Designing a minibinder against a Hint domain protein

This site asks a binder to cover a nonpolar patch of proline, valine and phenylalanine, mostly on loops, while accommodating charges of both signs around it. The target is a Hedgehog/Intein (Hint) domain-containing protein from Pseudomonadota, possibly a single domain of it. All structures and binding effects here are predictions, not measurements, and may be mistaken.

Target sequence: MTYANTSDSFTSFRQEFHPPKPPRAGLVKNEGEVIQMTYIDGLELWTAGTVAAPAAQPVLPMIVKAMESDKRLWAIRETDVVHAHEFCDFGKTLETGVIKHTNLTGGAPAYCAGELLFVDDATIVVNGCSGRYGPTSEAEMVAAAKSFRDSGYNVWTQGFDEEVGRPVPFFTLDPVWVG

Starting binder, 67 residues: KRSVADLSPRRQEFILDELEEYFADVAATGNSDIDDDDSSAGYRLVYYRDPFGDLADVLAELRRLQQ

The two are predicted to dock like this:
């Protein structure tokens, strides 16, 4: 059951970027990549945070490569927002060894997807790095990041590199404060 | 193409470390394929290649900048 709080925070995103998209064609290589994770497998519902107002003087988060093992994948689905650790026991059972964004969705359409790091309980860095469901513009990436902020977190985003047409991955450029 | 010389020293070091690891893996396995699908390392390698050019040349430039 998605008690509305986080789903409500993403309503504007879903309205603006309707309809949800199937995973980009040609990327799923085997059946394991579309097995729908359950909560027993480590799928988690995105829950509201506690931040009511942005920090007055944001400090650039220290994200280091060692944190990659704690990285989560996220997806904005039709009625909820879900996430799971990329490196998890469920993923170890797959030929890929890690989960894919289509393990969050079961291969169904989603509005957007990417990756997430918790800097602390109240602060996250998000990116749009999903070949299957990622944003295709800076406006889409920023709108997704603002939806996470509106759900009660201090949010930084890697953004979208319009010159190369790609979401910016972690550990490359400094993230940008969303508020 | 952009130049890695314009990146901060911290970012240059991150990319250098990743390219050293990539080419070590290529040397060990013989597999130079880069998959830009959802793989964190593979996606970053494509992200480096697209703006900065051939990864062997990028590695050589980063090594030069460390001197």
């Amino acid at each position: 059951m998605t008690y509305a709080n986080t789903s409500d925070s993403f309503t504007s995103f879903r309205q603006e970027f309707h309809p949800p998209k199937p995973p980009r064609a040609g990327l799923v290589k085997n059946e394991g990549e579309v097995i729908q994770m359950t909560y027993i497998d480590g799928l988690e519902l995105w829950t509201a945070g506690t931040v009511a107002a942005p920090a007055a003087q944001p400090v650039l988060p220290m994200i280091v490569k060692a944190m990659e093992s704690d990285k989560r994948l996220w997806a904005i689905r039709e009625t909820d927002v879900v996430h799971a650790h990329e490196f998890c026991d469920f993923g170890k059972t797959l030929e890929t060894g890690v989960i894919k964004h289509t393990n969050l969705t079961g291969g169904a359409p989603a509005y957007c997807a990417g990756e997430l790091l918790f800097v602390d309980d109240a602060t996250i860095v998000v990116n749009g790095c999903s070949g299957r469901y990622g944003p295709t513009s800076e406006a889409e990436m920023v709108a997704a990041a603002k939806s996470f902020r509106d759900s009660g977190y201090n949010v930084w985003t890697q953004g979208f590199d319009e010159e190369v047409g790609r979401p910016v991955p972690f550990f490359t450029l400094d993230p940008v404060w969303v508020g | 193409k952009r130049s890695v010389a314009d990146l901060s020293p911290r970012r240059q070091e991150f990319i250098l470390d990743e390219l050293e690891e990539y080419f070590a893996d290529v040397a060990a396995t013989g597999n130079s394929d880069i998959d830009d699908d959802d793989s964190s390392a593979g996606y970053r390698l494509v992200y480096y290649r697209d703006p900065f050019g051939d990864l062997a040349d990028v590695l050589a430039e980063l090594r030069r900048l460390q001197q």

At the start, the binder's first helix sets Arg11 and Phe14 against the target's Phe171. Its second helix lays Tyr43, Arg44 and Tyr47 over the target's Pro169, and an acidic binder loop faces the target's Lys100 and Arg132. Each trial mutates the best design so far and is compared with it.

Trial 1. If the binder takes on R10F, its engagement with the target will likely be preserved. Arg10, in the first helix, hydrogen-bonds to the backbone of the target's Ile63, whereas phenylalanine rests against the target's Val64. The binder's Tyr43 also loses its hydrogen bond to the target's Pro167 backbone. Nonpolar contact may offset these losses, and the mutation is not kept.

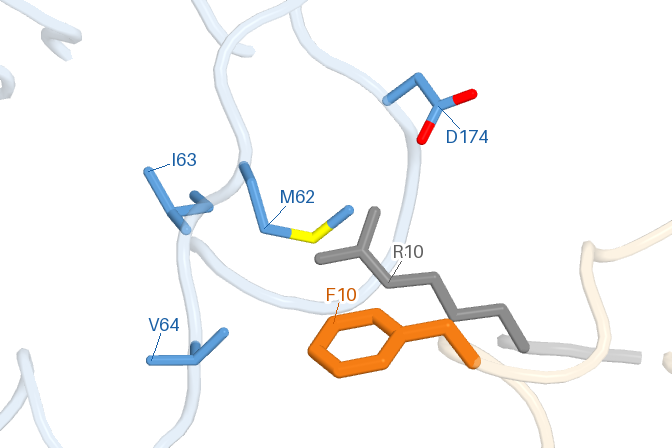
R10F near the target's Ile63 and Val64, with the old side chain gray, the new one orange and target residues blue. Only one of the repeated predictions is pictured each time, with dashes for its possible hydrogen bonds; some don't hold up in repeat predictions, and the text doesn't count them.

Trial 2. Following R10Y, predicted binding is essentially unaltered. Tyrosine also leans on the target's Val64 and hydrogen-bonds to its Lys65 backbone instead of Ile63, while the binder's Tyr43 again loses its backbone partner. The hydroxyl brings no evident advantage, so the starting design stands.

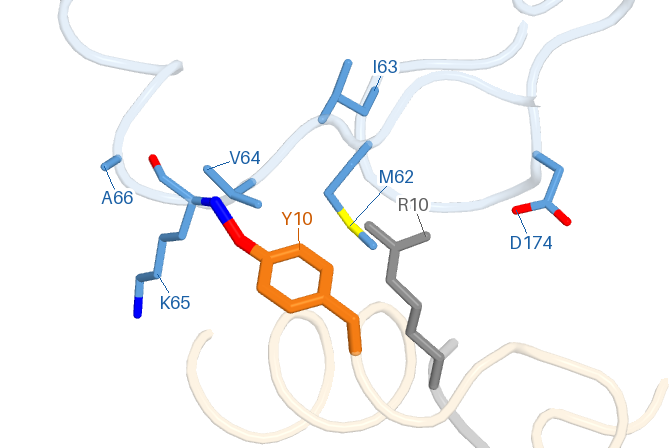
R10Y near the target's Ile63, Val64 and Lys65.

Trial 3. With R2F + D37W installed, the design is predicted to be an inferior binder. Both binder positions lie in loops: Arg2 pairs with the target's Asp161 and Glu163, and Asp37 with its Lys100 and Arg132. Aromatic rings cannot form those salt bridges, a plausible cause, but the mutant cannot be placed reliably on the target. Both mutations are dropped.

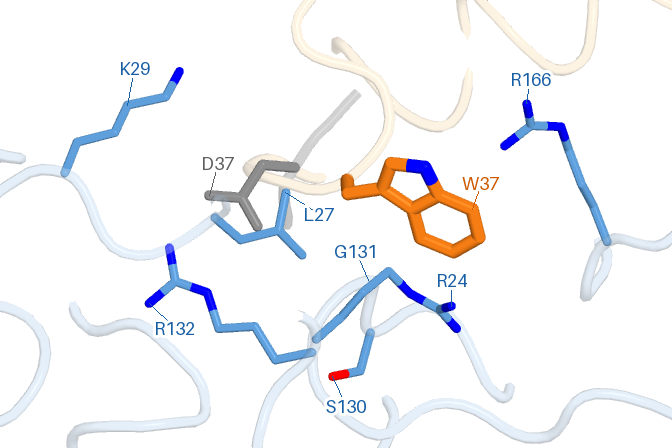
D37W near the target's Leu27 and Arg132.

Trial 4. Once V46L is introduced, the modelled binder is neither tighter nor weaker. In the second helix, Val46 only grazes the target's Arg166, and the longer leucine settles against it. However, the binder's Asp36 loses its salt bridge to that arginine, and its Tyr43 loses contact with the target's Pro167 and Pro169. Gain and losses may cancel, and valine stays.

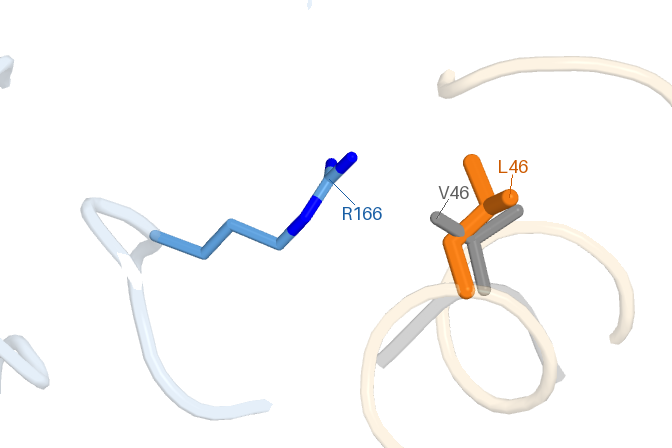
V46L beside the target's Arg166.

Trial 5. If the binder takes on R11Q + D38G, its engagement will likely be enhanced. Arg11 lies along the target's Phe171, Thr172 and Leu173 and pairs with its Asp174; glutamine offers just a hydrogen bond to Asp174. In the binder's loop, Asp38 engages the target's Lys100, His101, Gly131 and Arg132, whereas glycine merely brushes the surface. These losses do not explain the improvement, though glycine may let the loop settle more comfortably. Both mutations are carried forward, with neither individually credited.

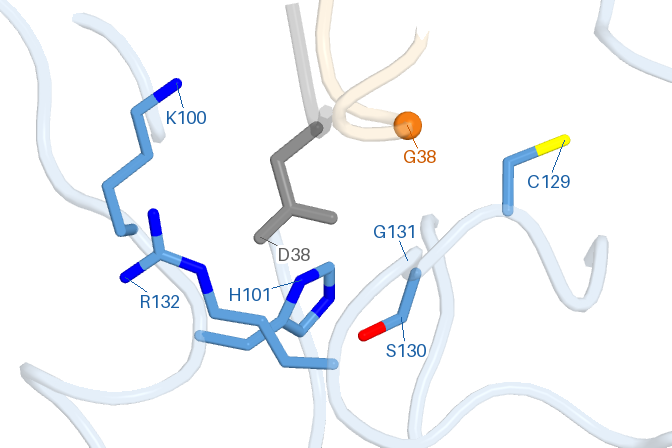
D38G near the target's Lys100, His101, Gly131 and Arg132.

Trial 6. Following R2Y + Y43F, predicted binding is reduced. Tyr2 hydrogen-bonds to the target's Asp161 but lacks arginine's charge pairing. Phe43, having no hydroxyl, loses the bond to the target's Pro167 backbone and shifts from Pro167 and Pro169 toward Ser130, still touching Cys129. The binder's loop also trades a salt bridge to the target's Lys100 for backbone hydrogen bonds. Either mutation could be responsible, and neither is kept.

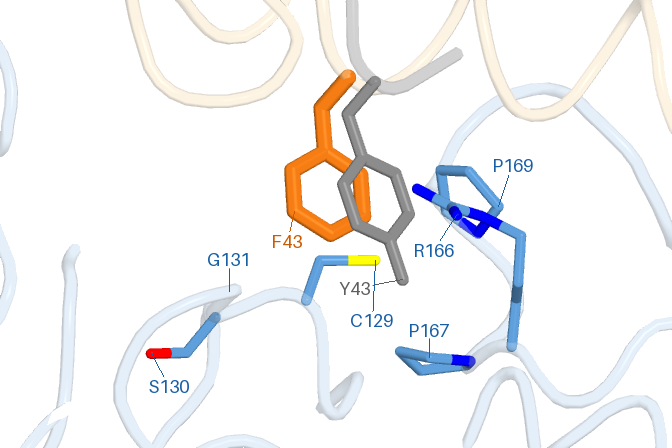
Y43F near the target's Cys129, Ser130, Pro167 and Pro169.

Trial 7. With R2N + F14P installed, the design is expected to be a far inferior binder. Asparagine removes the charge facing the target's Asp161 and Glu163. Proline removes the ring lying against the target's Lys65 and Phe171 and, lacking a backbone NH, probably disrupts the first helix. No dependable bound structure emerges to test these explanations, and the pair is discarded.

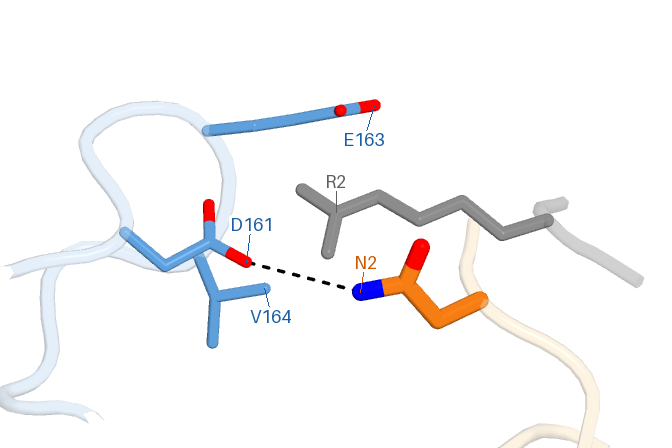
R2N near the target's Asp161, Glu163 and Val164.

Trial 8. Once F14W + Y47S is introduced, the modelled binder becomes weaker. Trp14 keeps phenylalanine's contacts with the target's Lys65 and Phe171. Tyr47 spans the target's Val164, Arg166, Val168, Pro169 and Thr172 and hydrogen-bonds to its Asp161, but serine reaches only Pro169. Uncovering this patch is the likelier cause, although tryptophan is not tested alone. Neither mutation is retained.

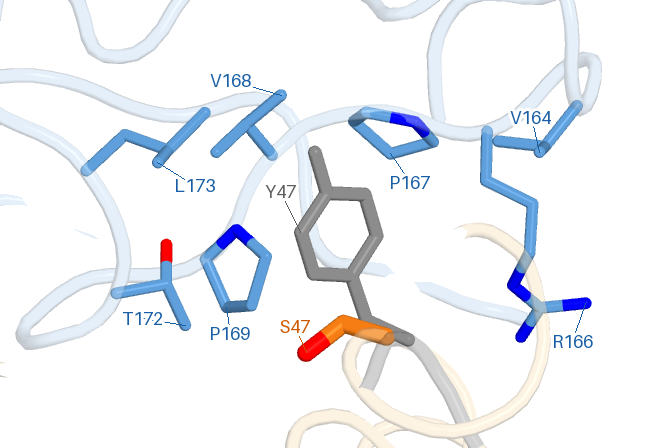
Y47S near the target's Val164, Val168, Pro169 and Thr172.

Trial 9. If the binder takes on R2Y + E21W, its engagement will likely be impaired. Tyr2 replaces salt bridges to the target's Asp161 and Glu163 with hydrogen bonds. In the first helix, Trp21 gives up glutamate's salt bridge to the target's Lys65 and finds no lasting partner, and the binder's Glu18 loses that lysine too. Poorer charge matching probably explains the decline, and the pair is set aside.

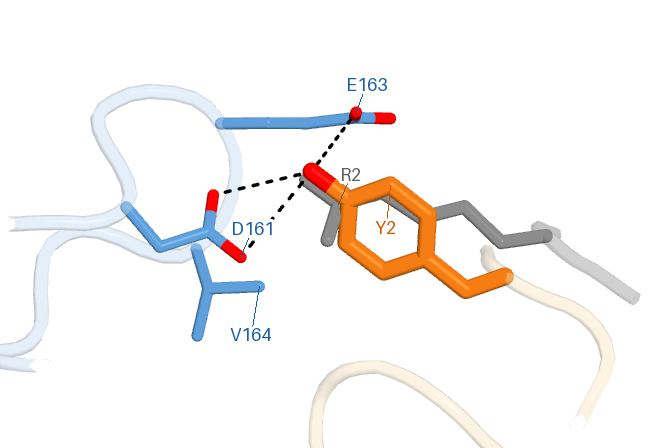
R2Y near the target's Asp161 and Glu163.

Trial 10. Following L7E + R10I, computed binding is reduced. Leu7, in a binder loop, skims the target's Leu173, while Arg10 meets its Met62 and the Ile63 backbone. Neither replacement holds a contact. The binder's Asp37 and Tyr43 also lose polar contacts, despite gains for its Asp37 and Ser40. Isoleucine is a poorer helix former than arginine, and glutamate may dislike the nonpolar neighbor, but their effects cannot be separated. Both are dropped.

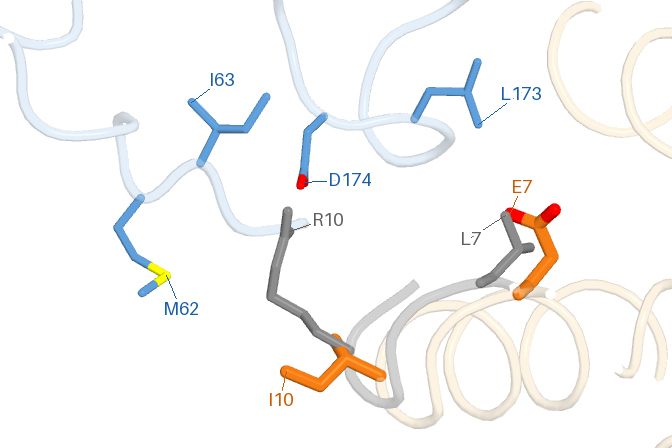
R10I + L7E near the target's Met62, Ile63 and Leu173.

Trial 11. With P51A installed, the design is predicted to be a superior binder. Pro51 sits against the target's Val164, which alanine scarcely reaches. Elsewhere, the binder's Asp37 backbone and Ser40 gain hydrogen bonds to the target's Lys100 and Lys71, respectively, while its Arg2, Tyr47 and Asp50 lose some packing. Alanine restores a backbone NH in the second helix, so the benefit may come from better helix geometry. P51A joins the best design so far.

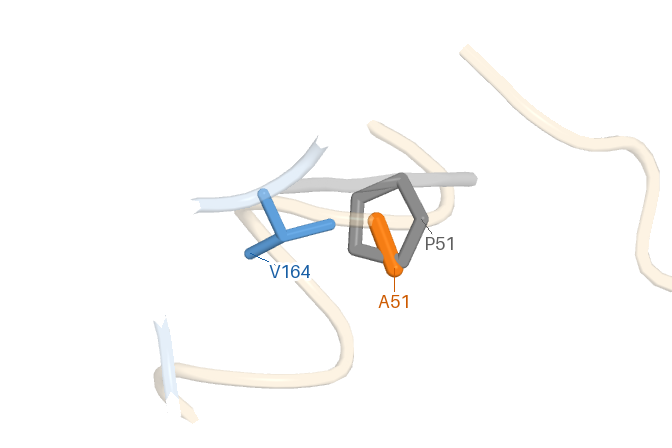
P51A beside the target's Val164.

Trial 12. Once D37E + Y43L is introduced, predicted binding is neither tighter nor weaker. Glu37 touches the target's Leu27, giving up aspartate's links to Lys100 and Arg132 but escaping the like-charged Glu33. Leu43 keeps tyrosine's contact with the target's Cys129, suggesting that a nonaromatic hydrophobic group can serve here. The pair is not adopted.

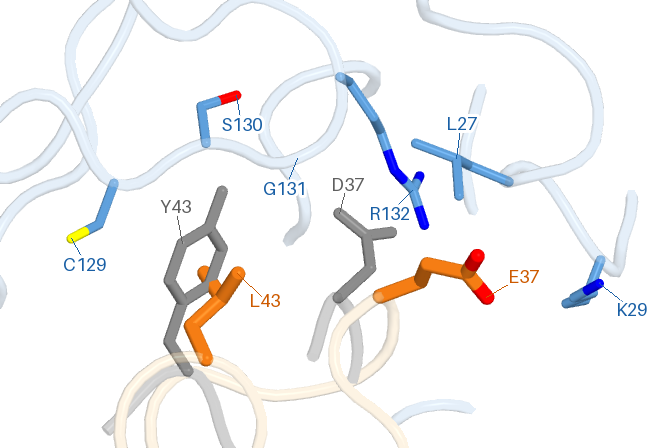
D37E + Y43L near the target's Leu27, Cys129 and Arg132.

Trial 13. If the binder takes on R10E + G38D, its engagement will likely be preserved. Arg10 is by now only glancing off the target's Met62 and Val64, so glutamate, which holds no contact, forfeits little. Asp38 keeps glycine's backbone hydrogen bond to the target's Lys100 without recovering its original salt bridge. Glycine therefore seems not to be essential, but neither mutation is kept.

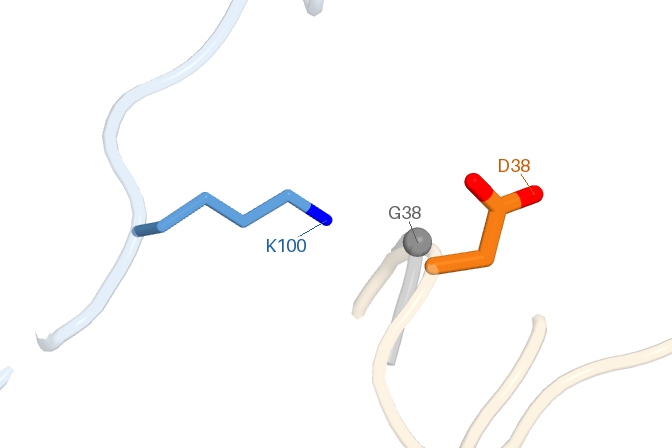
G38D beside the target's Lys100.

Trial 14. Following A28E + D35E, predicted binding is enhanced. Position 28, in the first helix, has no stable target contact before or after, and Glu35 loses the loop aspartate's salt bridge to the target's Lys29. Elsewhere, the binder's Gln11, Ser40 and Tyr47 gain contacts with the target's Asp174, Glu86 and Arg166, respectively. The binder's Asp37 moves clear of the target's Glu33, while its Arg2 and Asp36 lose salt bridges to Glu163 and Arg166. The benefit seems indirect and cannot be assigned to either mutation. Both are carried forward.

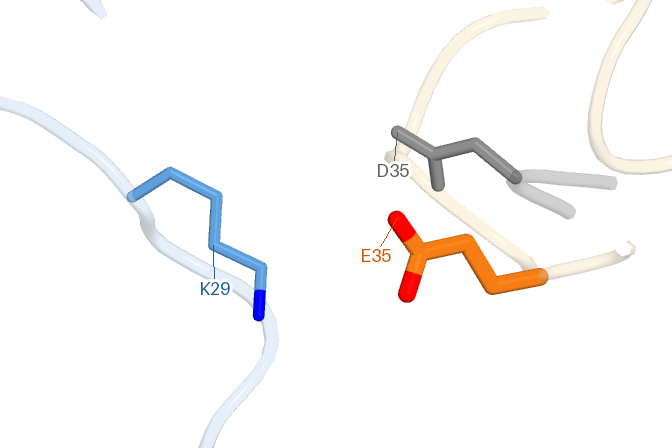
D35E near the target's Lys29.

Trial 15. With Y47F + Y48F installed, the design is expected to be an equivalent binder. Phe47 loses the target's Asp161 but still covers its Val164, Arg166, Val168 and Pro169, and Phe48 stays on its Thr172. Small gains and losses occur elsewhere. The rings appear to matter more than their hydroxyls, and the tyrosines remain.

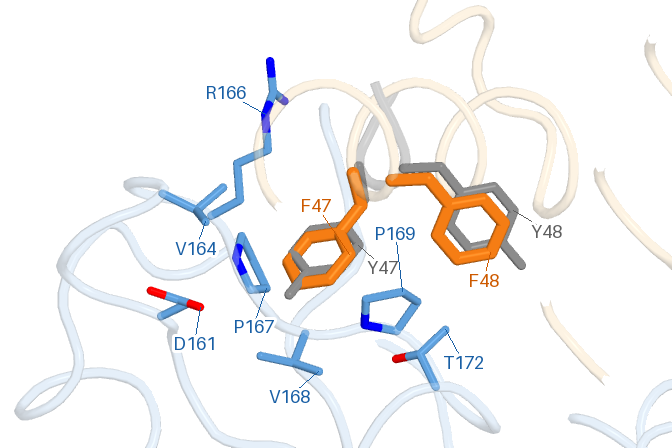
Y47F + Y48F near the target's Asp161, Val164, Val168, Pro169 and Thr172.

The best design overall comes from trial 14 and carries R11Q + A28E + D35E + D38G + P51A. Its interface is modelled with confidence, and it is predicted to bind far better than the start.

Final binder: KRSVADLSPRQQEFILDELEEYFADVAETGNSDIEDDGSSAGYRLVYYRDAFGDLADVLAELRRLQQ

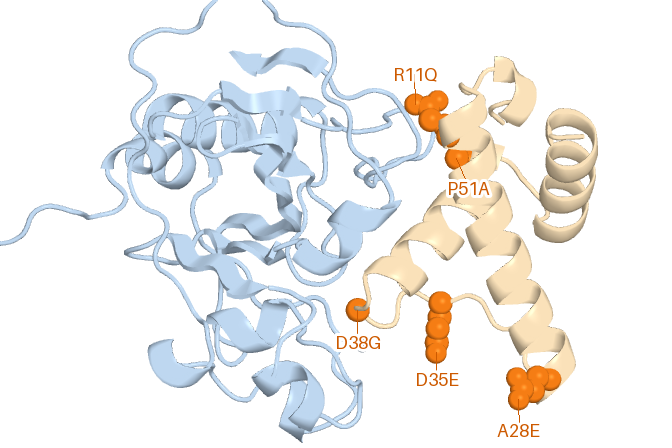
The whole final complex, with the target pale blue, the binder pale orange and side chains that differ from the start as orange spheres.

The predictions favor aromatic cover of the target's nonpolar patch: binder position 47 across Val164, Val168 and Pro169, position 48 on Thr172, and position 14 against Lys65 and Phe171. Binder position 43 suits tyrosine, or perhaps leucine, against the target's Cys129. Around this core, the final model pairs the binder's Arg2, Arg44 and Asp50 with the target's Asp161, Glu68 and Arg166, respectively, while the binder's Gln11 and Ser40 supply hydrogen bonds. Of those charges only Arg2 is varied, and every replacement, always alongside another mutation, lowers predicted binding.

The predictions also favor alanine over proline at binder position 51, and accept several side chains at position 10. On evidence from paired mutations, they argue against proline at 14, serine at 47, tryptophan at 21 or 37, and L7E + R10I. Salt bridges alone are a poor guide here, since designs can shed them and still improve in predicted binding.